# Shaping a Helical Minibinder Against a DUF4160 Protein

A surface that mixes exposed hydrophobic groups with long, positively charged side chains poses a double problem: a binder must cover the former while leaving the latter solvated or paired. The site considered here, on a DUF4160 domain-containing protein from Cyanophyceae, presented this mixture across a strand, a helix and nearby loops.

Target sequence: MATVLRIDGYIVRIWSNDHLPCHVHIFKDNGECVINLVGENGNPELREFYGMKRKEVAKAIRIVYEHQKQLIAEWNQIHGE

Starting minibinder, 81 residues: MSFEELKKESFSFLENGLKELDKGEKSDDKAFIKIANGALAMLRAFEKALENAGSSEEAEKLKKLKEEFMDEFIKEVEKND

Folding the sequences together gives this model.
Amino acid sequence: MATVLRIDGYIVRIWSNDHLPCHVHIFKDNGECVINLVGENGNPELREFYGMKRKEVAKAIRIVYEHQKQLIAEWNQIHGE
Amino acid sequence: MSFEELKKESFSFLENGLKELDKGEKSDDKAFIKIANGALAMLRAFEKALENAGSSEEAEKLKKLKEEFMDEFIKEVEKND
């Protein structure tokens, strides 16, 4: 598991043993959400969330959307090398 | 899609989707995921419009509208928390 981004109390992580589709786990306090980096339309796609308030999930979505290219590069570095 | 059509459709999407959440169960996570992913799909429409912008002035208007849409998404989610 690698932390690839820390912003506004959010921790974005990629697990080395996870498989396609490429995705990130985002943590805030005691909550978590899972976001696919590339959905059907090419933008990120929310998969699921646990113990995270809806406003926290919405902010996590913005973080992933704004950092999508960086996060795809991090995922490829961890899994494609 | 014109600037005015994109503005009208994107903000109507948020208004209608969040009203549907208010009608349902207090914690309908599947409905929220659907709305969140709809917002991400709408951001793709903004990106396509930006690719086709005919001037820097049109591009700046579209960028500002995209930012306003994302801000409104988070704001409306907070109101319905």
């Amino acid at each position: 598991m690698a932390t690839v981004l820390r912003i506004d109390g959010y921790i974005v992580r990629i697990w080395s043993n996870d498989h396609l589709p490429c995705h990130v786990h985002i943590f805030k306090d005691n909550g978590e959400c899972v976001i696919n980096l590339v959905g059907e339309n090419g933008n990120p796609e929310l998969r699921e969330f646990y113990g995270m308030k809806r406003k926290e999930v919405a902010k996590a979505i913005r973080i992933v959307y704004e950092h999508q290219k960086q996060l795809i590069a991090e995922w490829n570095q961890i899994h494609g090398e | 899609m014109s600037f005015e059509e994109l503005k009208k459709e994107s903000f109507s999407f948020l208004e209608n989707g969040l009203k549907e959440l208010d009608k349902g169960e207090k914690s309908d996570d599947k409905a929220f995921i659907k709305i969140a992913n709809g917002a991400l799909a709408m951001l793709r429409a903004f990106e396509k419009a930006l690719e086709n912008a005919g001037s820097s002035e049109e591009a700046e208007k579209l960028k500002k509208l995209k930012e306003e849409f994302m801000d409104e998404f988070i704001k409306e989610v907070e109101k319905n928390d």

All structures were computed, and the effect of each swap was judged from those predictions rather than measured. The starting binder met the target mainly through its second and third helices. Each round modified the incumbent, the best design up to that point. Throughout, swapped residues belong to the binder and their contact partners to the target.

## 1. Ala36Ser

Ala36, on helix 2, only grazed target Leu46 and Ile61. Serine left predicted binding about the same, and the starting design remained the incumbent. Contact stayed marginal, probably because serine adds so little volume.

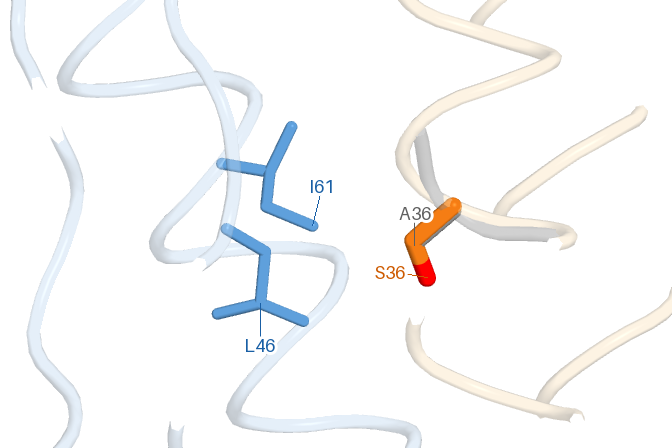
Ala36Ser, with the old side chain gray, the new one orange, and target Leu46 and Ile61 blue. Dashes in these pictures mark polar contacts in a single prediction; the discussion ignores those that don't recur across predictions.

## 2. Asp29Trp+Asn37Ile+Leu43Thr

Along helix 2, Asp29 lay against target Phe49 and formed a salt bridge with Arg54, Asn37 hydrogen-bonded to the Leu46 backbone, and Leu43 touched Tyr65. The variant ranked far lower and was dropped. None of the new residues could be placed reliably. Isoleucine cannot reproduce asparagine's side-chain hydrogen bond, but any of the swaps could have contributed.

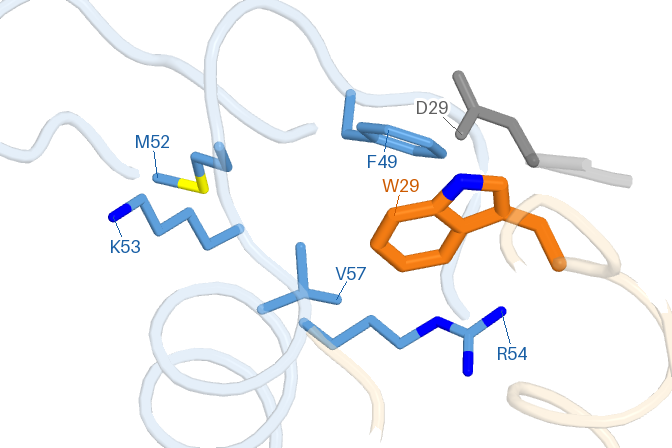
Asp29Trp near target Phe49, Arg54 and Val57.

## 3. Ala36Leu+Leu40Phe+Glu47Ala

Ala36 made little contact, while further along helix 2 Leu40 covered target Pro44 and Ile61 and Glu47 hydrogen-bonded to Tyr65. Computed binding fell sharply. Leu36 reached Leu46, Ala58 and Ile61, Phe40 lay toward Arg62 and Tyr65, and Ala47 had no lasting partner. Binder Phe73 and Ile74 lost target Ala58, suggesting that the added bulk displaced helix 3.

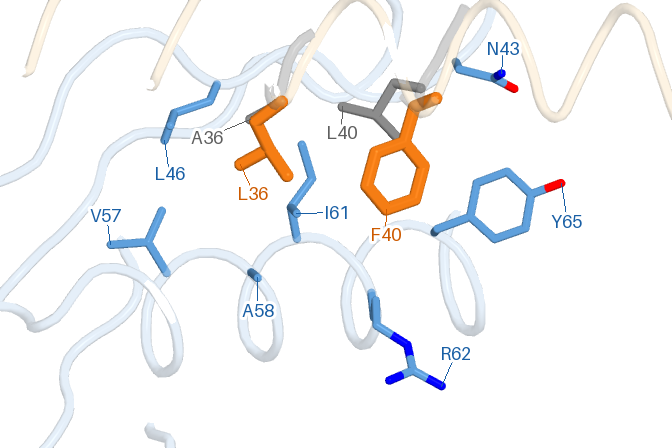
Leu40Phe and Ala36Leu with target Leu46, Ala58, Ile61 and Tyr65.

## 4. Asp29Gly+Ala36Val+Val77Met

Asp29 paired with target Arg54, Ala36 sat near Leu46 and Ile61, and Val77, on helix 3, touched Arg54, Lys55 and Ala58. This combination ranked level with the incumbent and was not kept. Val36 packed against both its neighbours, Gly29 gave up the salt bridge, and Met77 lost Lys55. Gains and losses may have cancelled.

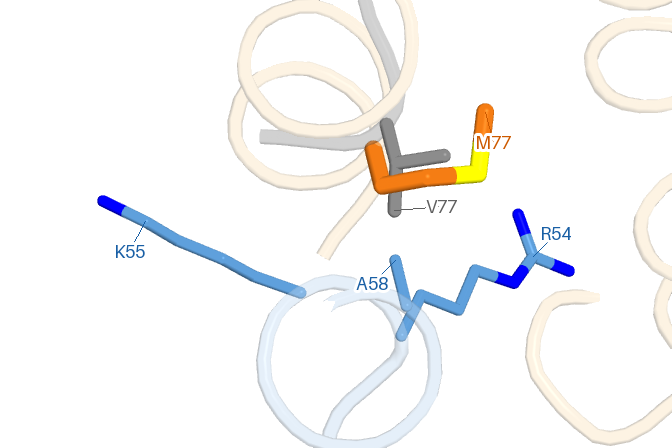
Val77Met beside target Arg54, Lys55 and Ala58.

## 5. Lys8Glu

Lys8, on helix 1, had no persistent target partner. Reversing its charge made no appreciable difference to predicted binding. Glutamate also stayed outside the interface, which probably explains the indifference.

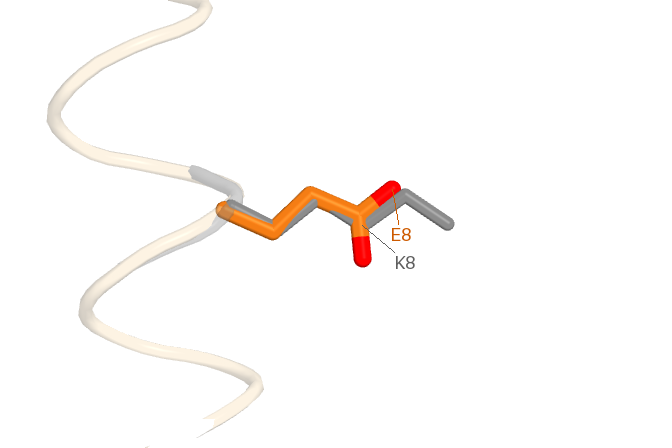
Lys8Glu, with no target residue near enough to draw.

## 6. Glu47Tyr+Phe73Met+Asp81Pro

Glu47 hydrogen-bonded to target Tyr65, Phe73 on helix 3 rested on Ala58, and the terminal Asp81 bonded to the Lys55 backbone. By the model, the variant was much less likely to bind. Tyr47 retained only packing, Met73 disengaged, and Pro81 merely brushed Arg54. Binder Asp71 also lost its salt bridge to target Arg62. These losses could not be weighed separately.

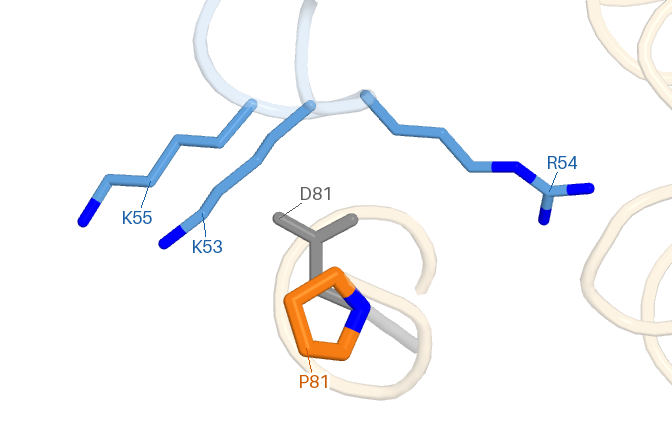
Asp81Pro with target Lys53, Arg54 and Lys55.

## 7. Phe73Asn

Here the ring resting on target Ala58 was replaced alone. The design was predicted to bind far worse. Asn73 made no stable contact, and neighbouring binder Ile74 lost target Lys59 and Arg62. A large hydrophobic ring probably helped seat helix 3 in a way that a small amide could not.

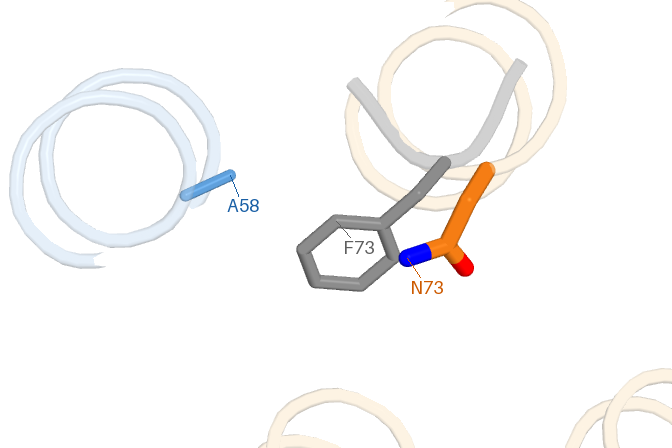
Phe73Asn and target Ala58.

## 8. Leu43His+Ile74Met+Val77Met

Leu43 touched target Tyr65, while Ile74 and Val77 lined the target helix between Arg54 and Arg62. The result was expected to be a much weaker binder. His43 added a hydrogen bond to Gln68 and Met74 kept its partners, but Met77 held only Ala58, and binder Glu47 lost its bond to Tyr65. Flexible methionines may have fitted less well than branched residues, although Met77 had been tolerated in round 4.

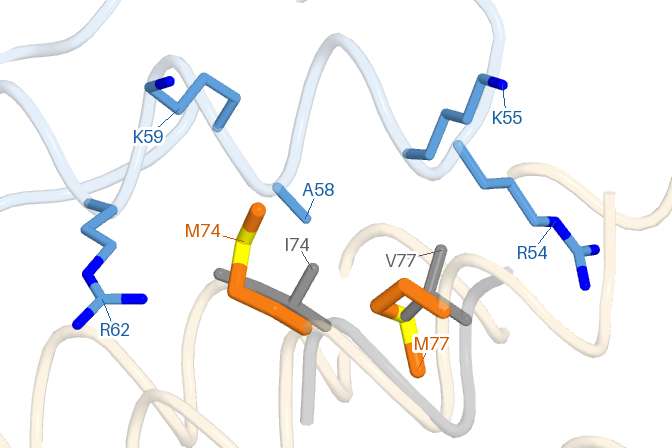
Ile74Met and Val77Met along target Arg54, Lys55, Ala58, Lys59 and Arg62.

## 9. Glu78Lys

Glu78, on helix 3, lay against target Lys55. With lysine there, computed binding held steady. The contact survived despite the like charges, perhaps because it relied on the side chains' hydrocarbon portions.

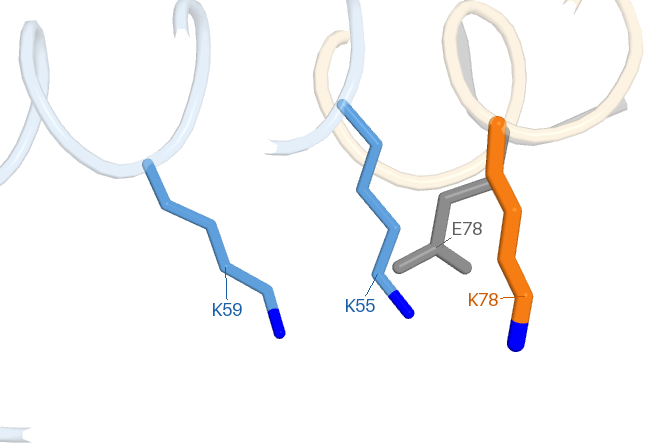
Glu78Lys near target Lys55 and Lys59.

## 10. Asn37Phe

Asn37 touched Glu45 and Leu46 on the target strand and hydrogen-bonded to the Leu46 backbone. Phenylalanine ranked far lower. Its ring found no steady partner and could not satisfy that backbone group. Together with round 2, this suggested that the position needed a compact polar side chain.

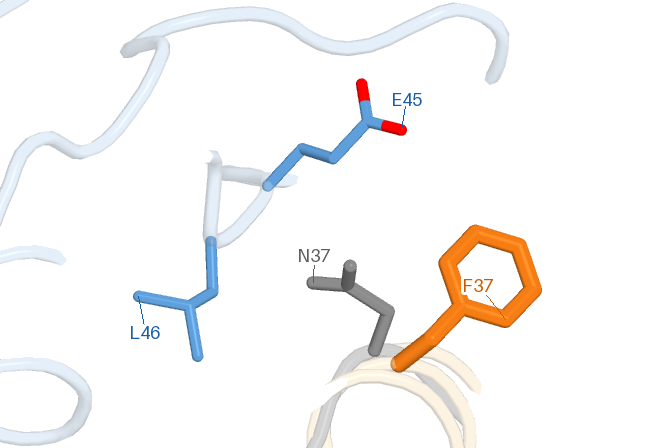
Asn37Phe beside target Glu45 and Leu46.

## 11. Lys8Glu+Glu47Ser+Asp81Gln

Lys8 lay outside the interface, Glu47 bonded to target Tyr65, and Asp81 to the Lys55 backbone. The variant was about as likely to bind, by the model. Ser47 scarcely reached Tyr65, whereas Gln81 kept the backbone bond and packed along Lys53, Arg54 and Lys55. The Glu47 bond therefore seemed dispensable in this combination.

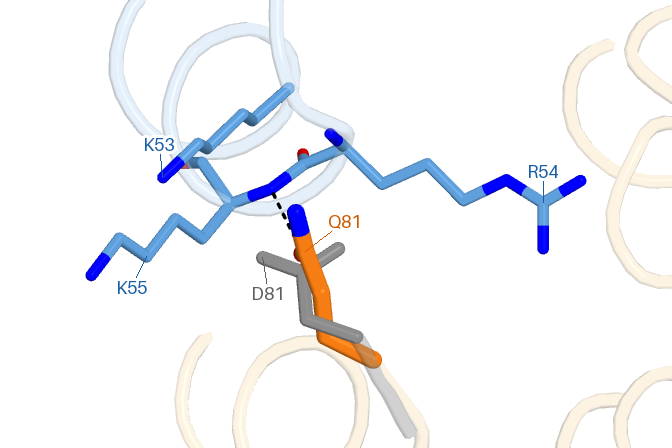
Asp81Gln with target Lys53, Arg54 and Lys55.

## 12. Leu40Phe+Val77Ala+Asp81Gln

Leu40 covered target Pro44 and Ile61 and bonded through its backbone to Asn43, while Val77 and Asp81 met the start of the target helix. Predicted binding barely moved, so the starting design still stood. Phe40 gained Ile35 and Glu45 but lost the Asn43 bond, Ala77 touched only Arg54, and Gln81 bonded to the Arg54 and Lys55 backbones. The tie could have concealed opposing effects.

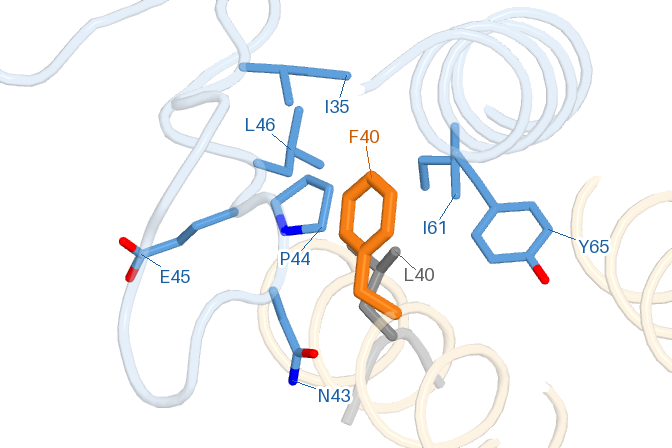
Leu40Phe among target Ile35, Asn43, Pro44, Glu45 and Ile61.

## 13. Leu18Phe+Ala31Leu+Asp81Gln

Neither Leu18 on helix 1 nor Ala31 on helix 2 steadily touched the target, whereas Asp81 bonded to the Lys55 backbone. This design was predicted to bind better and became the incumbent. Phe18 and Leu31 remained out of contact, and Gln81 lay against Arg54. New hydrogen bonds joined binder Asn80 and the Lys26 backbone to target Arg54, and binder Glu47 to target Asn43. The larger hydrophobic residues may have adjusted the binder's internal packing, but no swap was isolated.

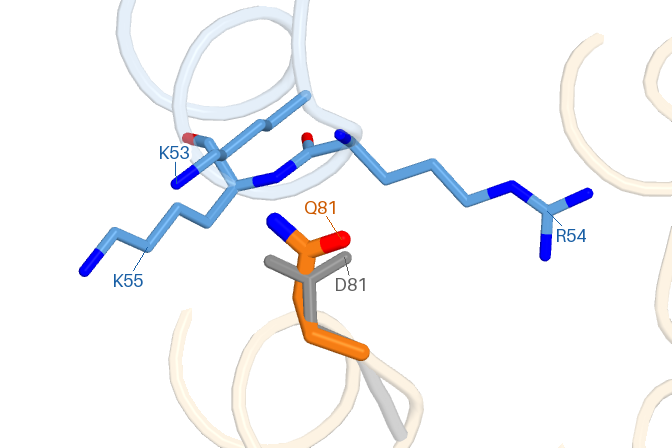
Asp81Gln alongside target Lys53, Arg54 and Lys55.

## 14. Leu40Phe

In the new incumbent, Leu40 contacted target Asn43, Pro44, Ile61 and Tyr65. Computed binding went down with phenylalanine, so leucine stayed. The ring reached Ile35 and Glu45 but left Tyr65, and binder positions 40 and 47 lost their hydrogen bonds to Asn43. Its bulk probably disturbed the fit against this loop.

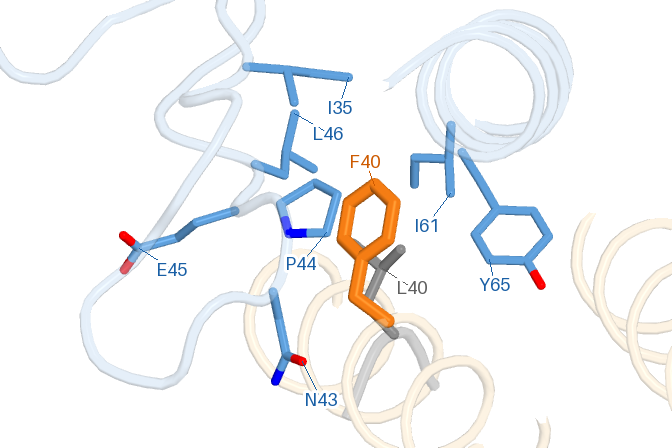
Leu40Phe with target Ile35, Asn43, Pro44, Ile61 and Tyr65.

## 15. Val77Ala

Val77 touched target Arg54, Lys55 and Ala58. The alanine variant was expected to be a stronger binder and was carried forward. Ala77 retained only Arg54, but binder Phe73 now reached Ile61, Gln81 bonded to the Lys55 backbone, and Asn80 switched to a backbone bond with Arg54. A smaller side chain plausibly let helix 3 settle more snugly, a benefit that Phe40 may have masked in round 12.

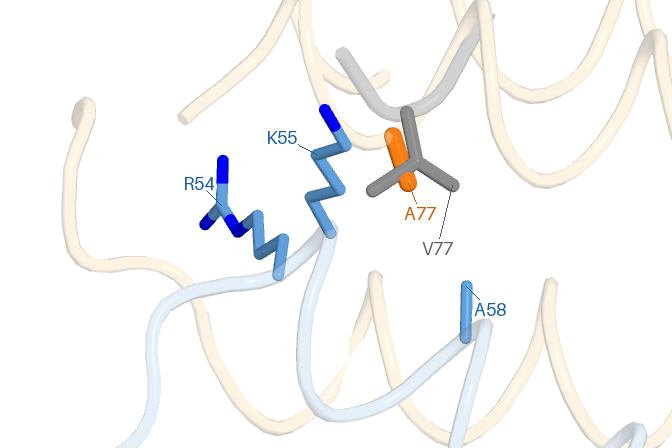
Val77Ala facing target Arg54, Lys55 and Ala58.

## 16. Phe32Leu+Glu47Tyr+Glu78Asp

Phe32, on helix 2, nestled among target Phe49, Arg54 and Val57, Glu47 bonded to Asn43 and Tyr65, and Glu78 formed a salt bridge with Lys55. The combination ranked lower and was set aside. Leu32 and Asp78 preserved their partners, but Tyr47 disengaged, making that swap the likeliest cause, though an unproven one.

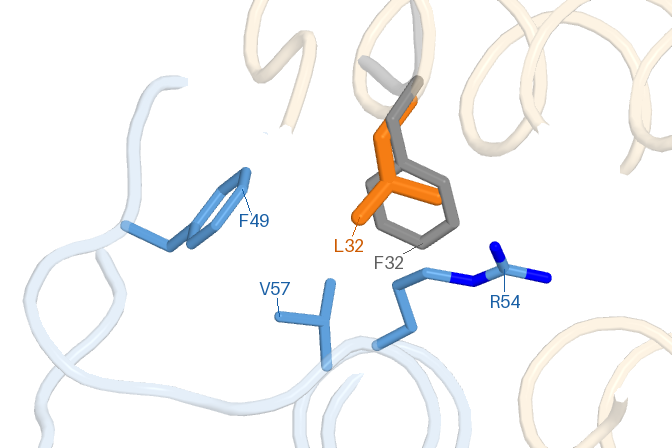
Phe32Leu among target Phe49, Arg54 and Val57.

## 17. Phe32Leu+Ile33Leu+Leu43Arg

Phe32 and Ile33 both touched target Phe49, Ile33 also met Leu46, and Leu43 lay on Tyr65. Predicted binding was essentially unchanged, and the incumbent stayed. Leu32 kept its contacts, Leu33 lost Phe49, and Arg43 hydrogen-bonded to Gln68 and the Tyr65 backbone. These bonds may have offset those lost by binder Leu40 and Glu47.

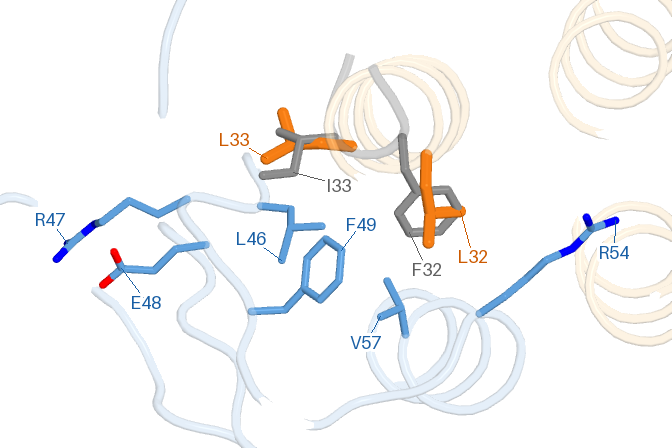
Phe32Leu and Ile33Leu with target Leu46, Phe49, Arg54 and Val57.

## 18. Asp29Asn

By this stage Asp29 rested on target Phe49 without its earlier salt bridge. Asparagine ranked about equally and was not adopted. It preserved that packing and hydrogen-bonded to Arg54, suggesting that a negative charge was unnecessary here.

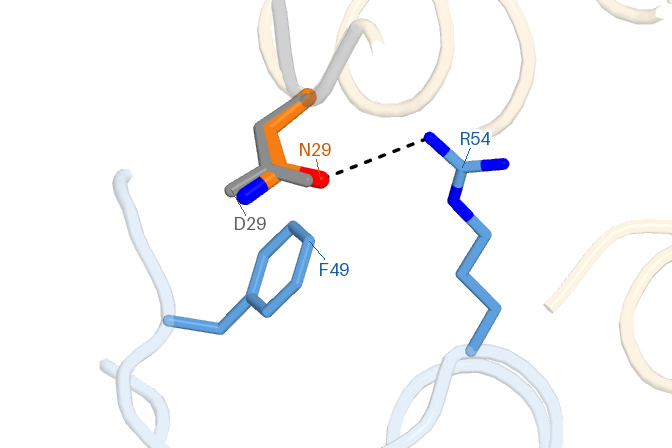
Asp29Asn beside target Phe49 and Arg54.

## 19. Asp29Phe

The same aspartate on target Phe49 was next exchanged for an aromatic residue. Computed binding dropped steeply. Phe29 engaged Phe49, Arg54 and Val57, but the binder shifted and its Phe32 lost target Phe49 and Arg54. The new ring apparently competed for an occupied patch, as tryptophan might have done in round 2.

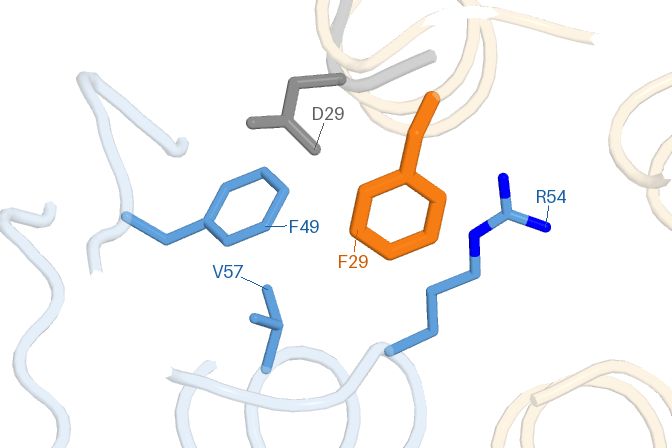
Asp29Phe with target Phe49, Arg54 and Val57, the old binder superposed on the new pose.

## The Resulting Design and the Target's Preferences

The best design came from round 15 and carried Leu18Phe+Ala31Leu+Val77Ala+Asp81Gln. It was predicted to bind far better than the start, with a confidently modelled interface.

Final sequence: MSFEELKKESFSFLENGFKELDKGEKSDDKLFIKIANGALAMLRAFEKALENAGSSEEAEKLKKLKEEFMDEFIKEAEKNQ

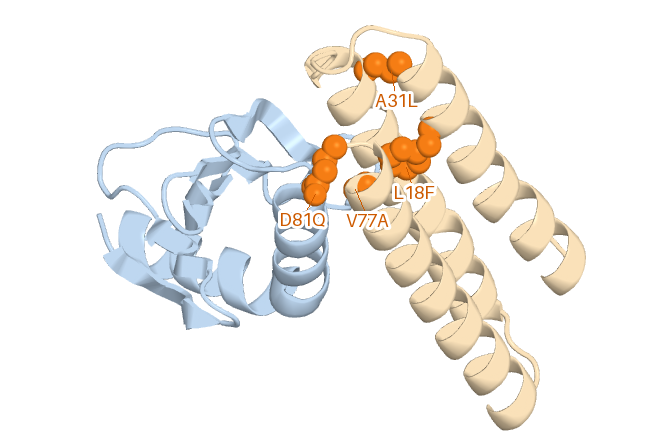
The final complex, with the target pale blue, the binder pale orange, and side chains differing from the start as orange spheres.

The predictions favored a binder whose second helix laid hydrophobic side chains at 32, 33 and 40 over target Phe49, Leu46, Val57 and Ile61, with leucine preferred to phenylalanine at 40 and Asn37 bonding to the strand backbone. On helix 3, they favored Phe73 and Ile74 against the target helix and a small residue at 77. Around this core, binder Asp71 and Glu78 paired with target Arg62 and Lys55, backbone groups engaged target Arg54, and binder Glu47 bonded to target Asn43 and Tyr65.

Charge changes at binder positions 8, 29 and 78 mattered little. The predictions disfavored aromatic residues at 29, hydrophobic replacements for Asn37 and loss of the Phe73 ring, while tyrosine at 47 appeared only in combinations that ranked lower. Overall, they rewarded a close fit of both helices more than added bulk at the interface.